# Editing a minibinder against a DUF2508 family protein

The target is a DUF2508 family protein from Bacillaceae.

Target sequence: MFGRKQKLREEYDQKLINLMTTARKDWIHQKSLVDMSFEYDEELNYYKMTAEAKYFFLFREAKKRNLRIKV

Starting binder sequence: PSIKDLVRMTIEDASKEIKSPLIVSLMHTALLEAAMSSKSHSEILEKFAEKLDKILEEPGLSEEEKIEVNLLFVLALSSPDFPKLVKLVEALH

Here is the predicted structure of the unmutated complex.
Amino acid sequence: MFGRKQKLREEYDQKLINLMTTARKDWIHQKSLVDMSFEYDEELNYYKMTAEAKYFFLFREAKKRNLRIKV
Amino acid sequence: PSIKDLVRMTIEDASKEIKSPLIVSLMHTALLEAAMSSKSHSEILEKFAEKLDKILEEPGLSEEEKIEVNLLFVLALSSPDFPKLVKLVEALH
């Protein structure tokens, strides 16, 4: 039967996937805002860069844990 | 406010949901070191992430603490004080 340790690991893996999913949606949203801009916008590019950092950090961590990654 | 003040404010805001004082302390130190050694937004992001990779390699961290590192990273970068920190770093260089 599953031990408490194994159940906790599964919960934490799911939390990481949830964080990554949210970060990916934010990154895609910020990219679309930059793409819709007629001119370079420093603030929009700031938020895009920050969202990229969040997503790619989480993506690398998910890969280290061998989680199934859906893009 | 100074770089030290903005780092503290960023971490305080981000850590409201973080249970481990150890993780809060490690993340505070990591962001401070990244900010003090950086000249730009991209450099802060790169160095902060690099220091977090090293924290995640720490052999004594629980699975919950590892998730808290990831969560705090996201929350710190989402803090309204983080863009102020970036602006100050860039203004000094």

All structures and binding effects described here are computed, and none is measured.

## Helix 3 and the target's Y46 to K64 stretch

Suppose the starting binder, our first incumbent, acquires L56Y: which way does binding move? Sharply downward, the prediction says. In the incumbent, L56 on helix 3 rests against the target's F57 and E61. With tyrosine there, the binder cannot be placed reliably on the target, so there are no new contacts to compare. A plausible inference is that the large, rigid ring does not fit the space that leucine occupies. L56 stays.

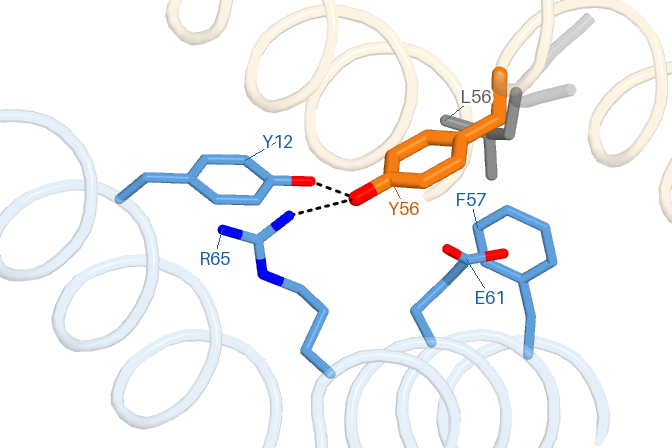
L56Y near the target's Y12, F57, E61 and R65, with the old side chain in gray, the new one in orange and target residues in blue. Throughout, dashed lines are the polar contacts of just the one model drawn; the text goes by what most predictions agree on, which may be fewer bonds.

Is D53E a neutral edit as far as binding goes? No, it is predicted to be beneficial. The binder's D53 forms salt bridges with the target's R60 and K64 while lying near the negatively charged E61. Glutamate keeps the bridge to R60 and the unfavorable neighbor, gives up K64, and comes to rest on the target's F57. Its extra methylene probably lets it reach the aromatic ring while still presenting a negative charge to the arginine. This design becomes the incumbent.

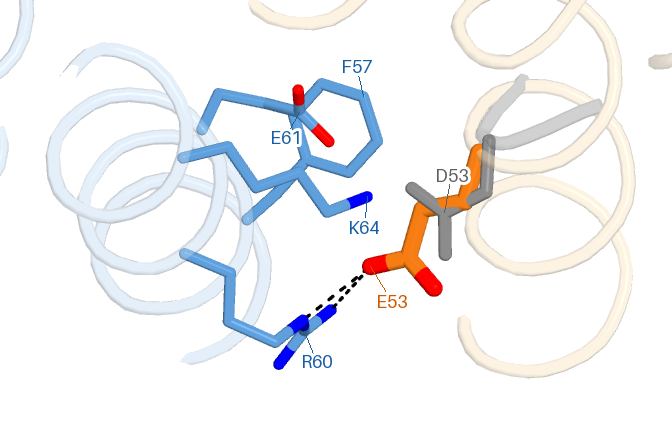
D53E with the target's F57, R60, E61 and K64.

Might the H41S design be expected to bind more poorly? Yes, much poorer binding is expected. H41, early in binder helix 3, lies against the target's Y46 and M49 and hydrogen bonds to T50. Serine only grazes M49. Elsewhere, the binder's E53 gains a salt bridge to the target's K64, and its E63 approaches the like charge of the target's D13. In this background, the short side chain seems to leave the Y46 end of the interface with too little support. H41 is retained.

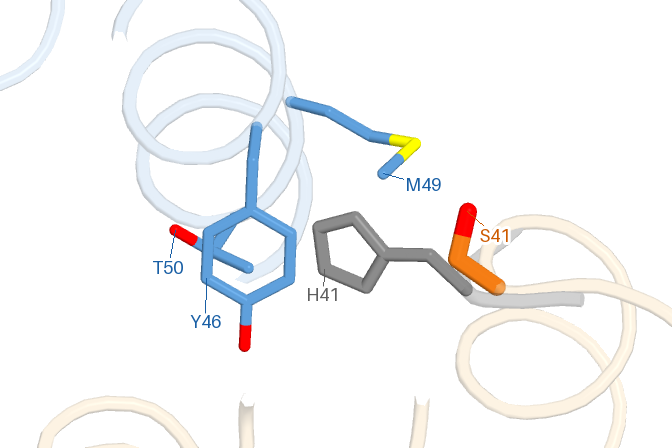
H41S with the target's Y46, M49 and T50.

True or false: compared with the incumbent, E53K changes binding very little? False; predicted binding deteriorates. The binder's E53 touches the target's F57 and pairs with R60. Lysine loses the F57 contact and lies against R60, setting one positive charge beside another. The binder's E63 also moves near the target's D13. Trading attraction to R60 for repulsion probably costs more than is saved by removing the conflict with the target's E61. The incumbent keeps E53.

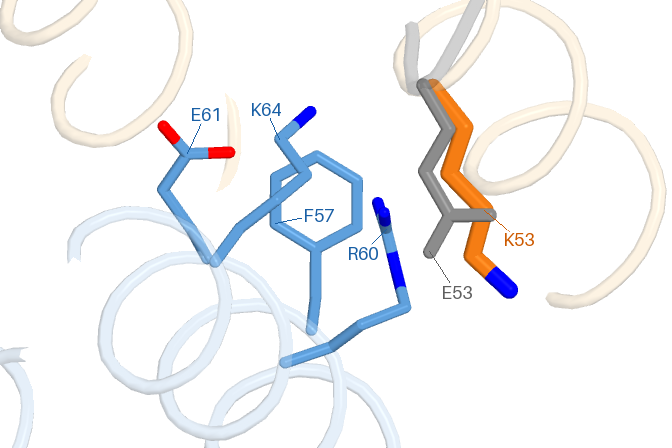
E53K with the target's F57, R60, E61 and K64.

## Helices 4 and 5 and the target's E43 to K54 stretch

In what direction, if any, would L77Q move binding? Far downward, according to the computation. L77 on binder helix 4 sits against the target's T50 and K54. Although both are polar residues, threonine's methyl group and lysine's long carbon chain offer surfaces that suit leucine. The glutamine design yields no trustworthy bound structure, so we can only infer that a polar amide is costly to bury here. The edit is dropped.

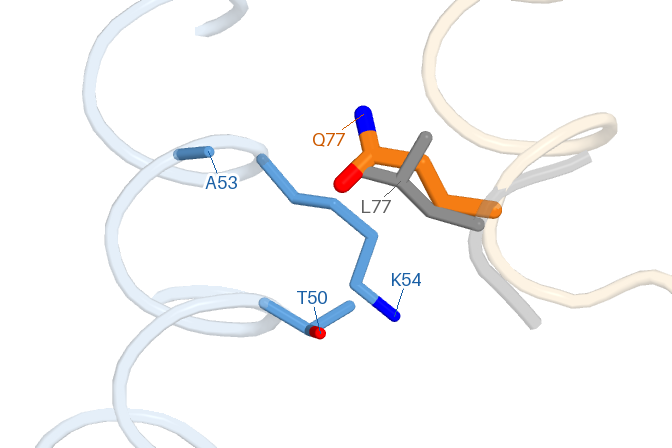
L77Q with the target's T50, A53 and K54.

If the incumbent acquires P83K, which way should binding go? Upward, by prediction. P83 on binder helix 5 contacts only the target's Y46. Lysine keeps that contact and adds a backbone hydrogen bond to Y46. It also forms a salt bridge with the target's E43, and both leans on and hydrogen bonds to Y47. The whole residue appears useful, with a carbon chain suited to the tyrosine rings and a charged tip suited to the acid. The new incumbent carries D53E+P83K.

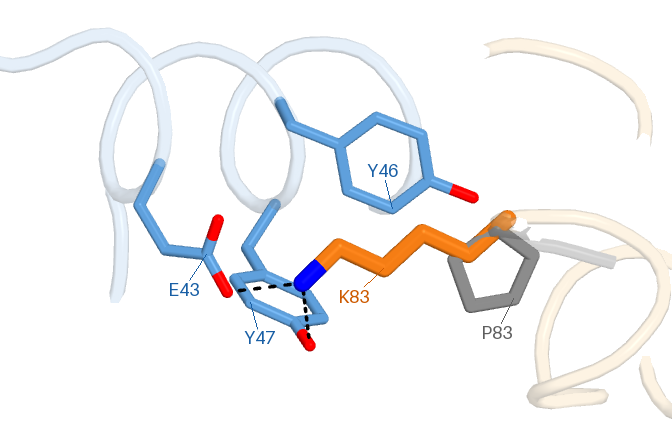
P83K with the target's E43, Y46 and Y47.

## The target's F57 and the edges of the site

Is L52A neutral for binding? Yes, it is modelled as roughly neutral. L52 on binder helix 3 contacts the target's F57, and the much smaller alanine still does. Around that ring, the binder's N70 gains a contact while its A49 loses one. The neighbors seem able to resettle, making leucine's full bulk unnecessary. With no clear gain, the incumbent keeps L52.

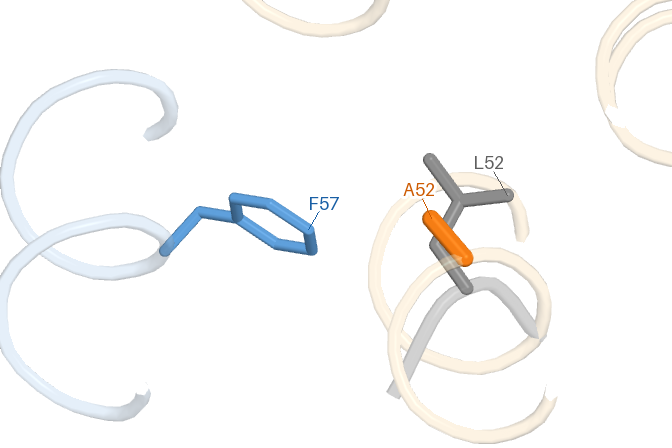
L52A with the target's F57.

Should we expect the E63D design to bind more poorly? No, its predicted binding is similar. E63 on binder helix 4 rests on the target's Y12 and forms a salt bridge with R65, and aspartate does the same. At the far end of the site, the binder's K83 stops leaning on the target's Y47, with no evident cost. Either acid appears long enough to reach the arginine, and E63 stays.

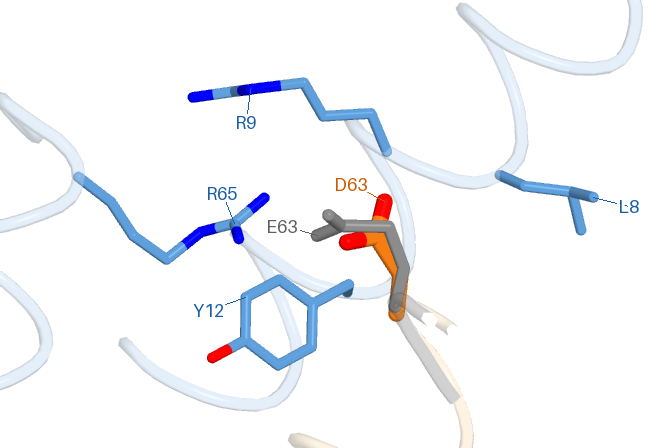
E63D with the target's L8, R9, Y12 and R65.

True or false: A49S makes very little difference to the incumbent's binding? True, as computed. A49 on binder helix 3 sits against the target's F57, whereas serine only brushes F57 and R60. Serine is nearly as small as alanine, and other binder residues also cover the ring, which may be why loosening this contact matters little. The edit is not carried forward.

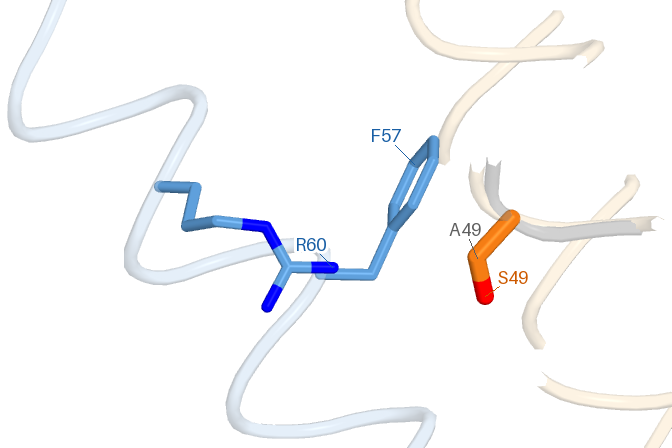
A49S with the target's F57 and R60.

In what direction, if any, would K87Y shift binding? In neither; it is predicted to stay about where it is. K87 on binder helix 5 makes only glancing contact with the target's E42 in this comparison. Tyrosine skims the target's E42, E43 and Y46 without settling against any of them. The position probably lies far enough out on the rim that a ring neither clashes nor buries much surface. K87 remains.

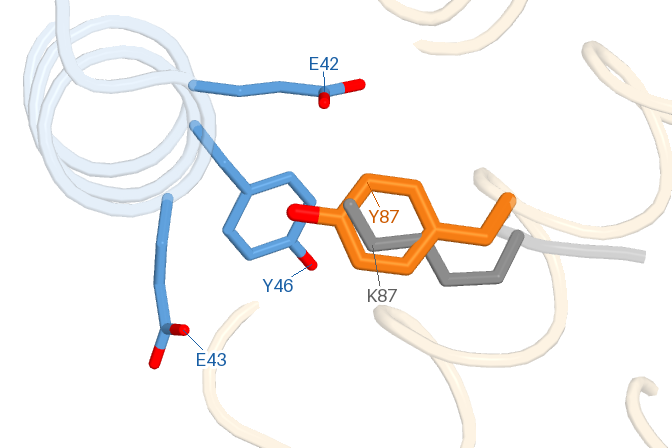
K87Y with the target's E42, E43 and Y46.

Imagine the incumbent takes on L52F: where does binding go? Steeply downward, in the prediction. The binder's L52 sits against the target's F57, but phenylalanine hardly meets it. Other contacts disappear too: binder L56 with target F57, binder I67 with target L16, and binder V74 with target K54. Since alanine is tolerated here, the likely trouble is a bulky ring that displaces its neighbors and loosens both helix 3 and helix 4. The design is set aside.

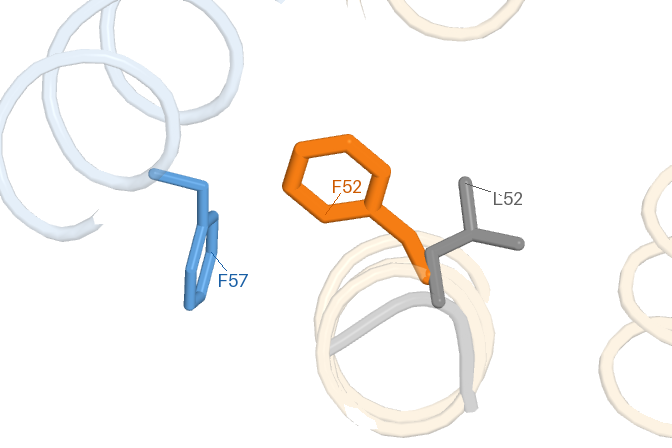
L52F with the target's F57.

## Helix 4 and the target's Y12 to L19 patch

Is N70S a neutral edit for binding? Yes, the modelled effect is about neutral. N70 on binder helix 4 lies against the target's L16 and L58. Serine makes only faint contact with these and with the target's L19 and F57. A polar amide probably gains little from such nonpolar neighbors, so little is lost on shortening it. The incumbent is unchanged.

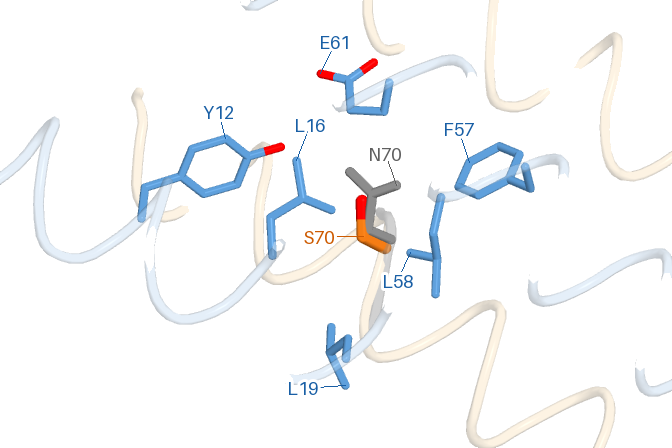
N70S with the target's Y12, L16, L19, F57, L58 and E61.

Might the I67F design bind the target more poorly? No, it is expected to bind better. I67 on binder helix 4 contacts the target's Y12, K15 and L16. Phenylalanine keeps them all and extends to L19. The binder's V74 also gains contact with the target's L19, and its F73 with the target's K54. This largely nonpolar patch seems to have room for a ring, and filling it may seat the rest of the helix more closely. The incumbent becomes D53E+I67F+P83K.

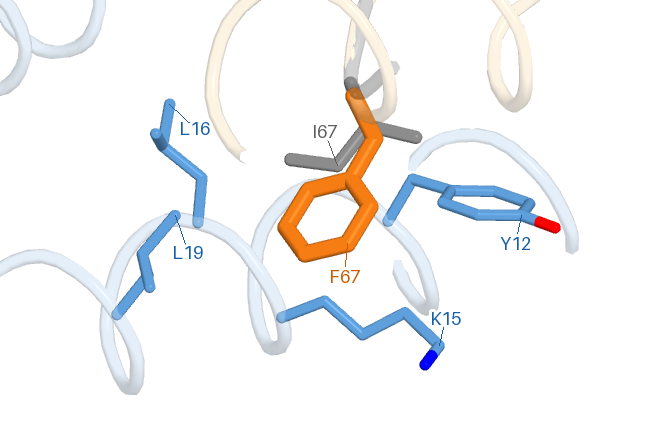
I67F with the target's Y12, K15, L16 and L19.

## Around the target's M49 and T50

True or false: against this incumbent, H41S changes binding very little? True, the prediction says. Serine rests on the target's M49 but loses histidine's contact with Y46 and its hydrogen bond to T50. The binder's L77 also parts from T50.

The same edit carried a heavy predicted cost before P83K and I67F were present. Perhaps the binder's K83 now secures the Y46 end well enough to make histidine dispensable, though no design separates its role from that of F67. The effect of an edit can depend on the rest of the sequence. H41 stays.

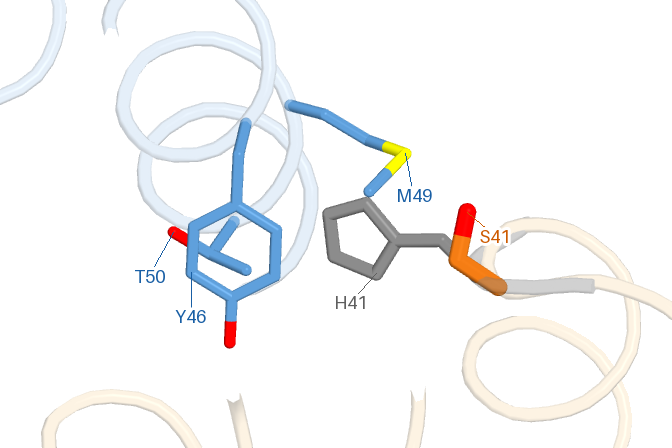
H41S beside the target's Y46, M49 and T50.

Which way, if any, would H41P move binding? Neither way; computed binding holds about level. Like serine, proline keeps contact with the target's M49 and gives up Y46 and T50. The binder's L77 again loses the target's T50, and its K83 loses the hydrogen bond to the target's Y47. Proline often disrupts helices, but it is usually accepted near their start, which may explain the tolerance here. The incumbent keeps histidine.

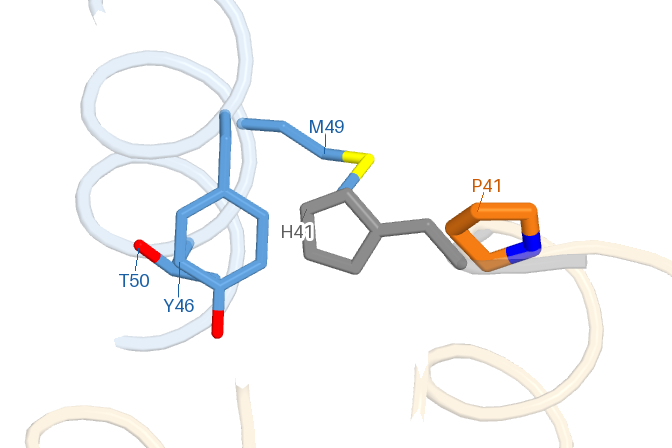
H41P with the target's Y46, M49 and T50.

Were the incumbent to acquire L77I, which way would binding move? Probably nowhere; the prediction is essentially flat. Isoleucine keeps leucine's contacts with the target's T50 and K54 and adds A53. The binder's S42 gains contact with the target's M49, while its F73 loses the target's K54 and its E53 sits near the like-charged target E61. These shifts may roughly cancel. Set beside L77Q, the result suggests that nonpolar character matters more here than branching. L77 is retained.

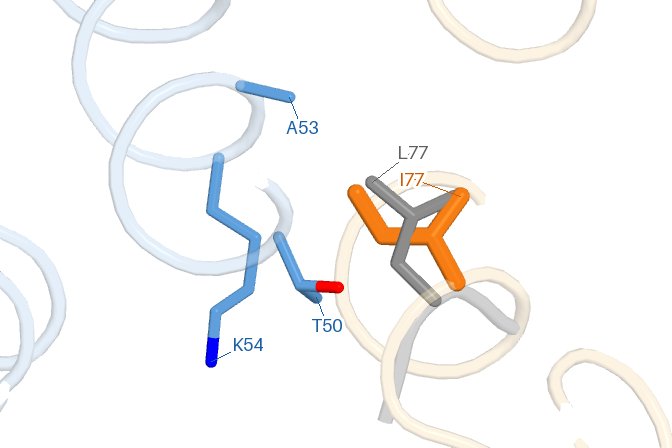
L77I with the target's T50, A53 and K54.

## The nonpolar cluster around the target's F57

Is F73I neutral as far as binding goes? No, it is predicted to be highly detrimental. F73 on binder helix 4 lies against the target's K54 and F57, in the middle of the interface. With isoleucine, no dependable arrangement of the complex emerges, so its contacts are unknown. Both residues are hydrophobic, which suggests that the reach and flat face of the ring are what this position needs. F73 stays.

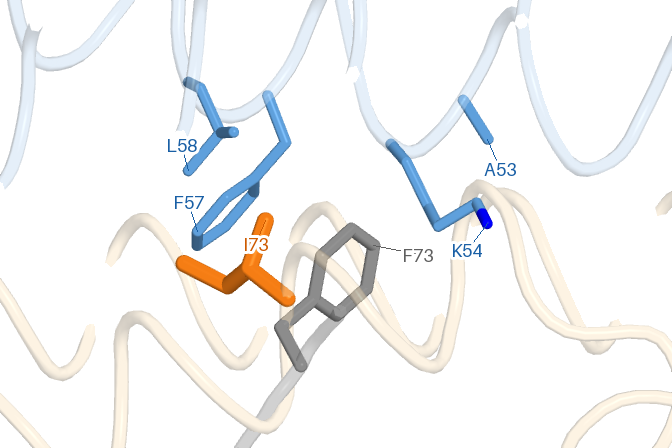
F73I, laid onto the incumbent's pose, with the target's A53, K54, F57 and L58.

Would the L52M design be expected to bind more poorly? No, similar binding is expected. Methionine preserves leucine's contact with the target's F57, although the binder's A49 loses that ring and its F73 loses the target's K54. A flexible chain can presumably adapt to a space that accepts alanine and leucine but is awkward for rigid phenylalanine. The incumbent keeps L52.

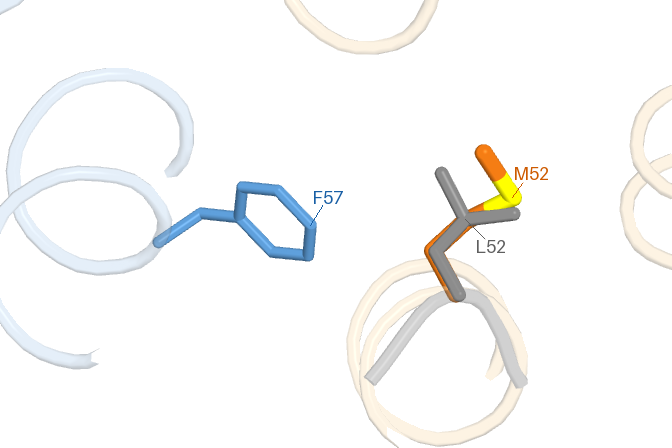
L52M with the target's F57.

## What this target wants from a binder

The best design overall is D53E+I67F+P83K, which is predicted to bind far better than the starting binder.

Its sequence is: PSIKDLVRMTIEDASKEIKSPLIVSLMHTALLEAAMSSKSHSEILEKFAEKLEKILEEPGLSEEEKFEVNLLFVLALSSPDFKKLVKLVEALH

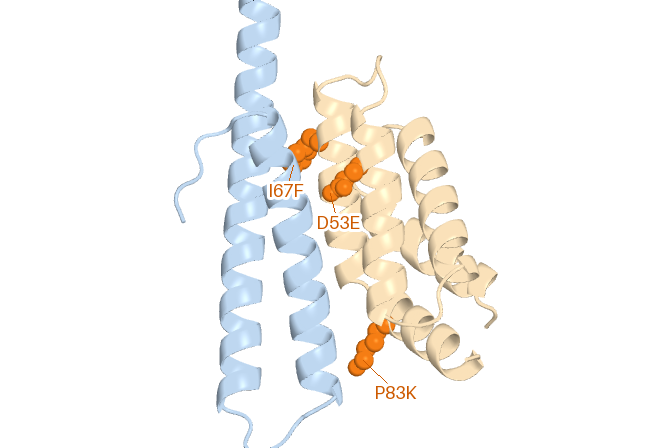
The whole final complex, with the target in pale blue, the binder in pale orange and the side chains changed by D53E+I67F+P83K as orange spheres.

At the center, the predictions favor a closely fitted nonpolar surface over the target's T50, K54 and F57. On the binder, that means an aromatic ring at position 73, leucine at 56, leucine or isoleucine at 77, and a small or flexible nonpolar side chain at 52.

Around this core, they favor side chains that reach a suitable partner. Binder F67 covers the target's Y12 to L19 patch, binder E53 touches the target's F57 while pairing with R60, and binder K83 engages the target's E43, Y46 and Y47. Binder positions 49, 63, 70 and 87 accept the alternatives tried, with no predicted gain. Histidine is the safer choice at binder position 41, where serine is tolerated only in the design that already has F67 and K83.

The predictions argue against aromatic bulk at binder positions 52 and 56, a polar amide at 77, a shorter branched side chain at 73, and a positive charge at 53 facing the target's R60.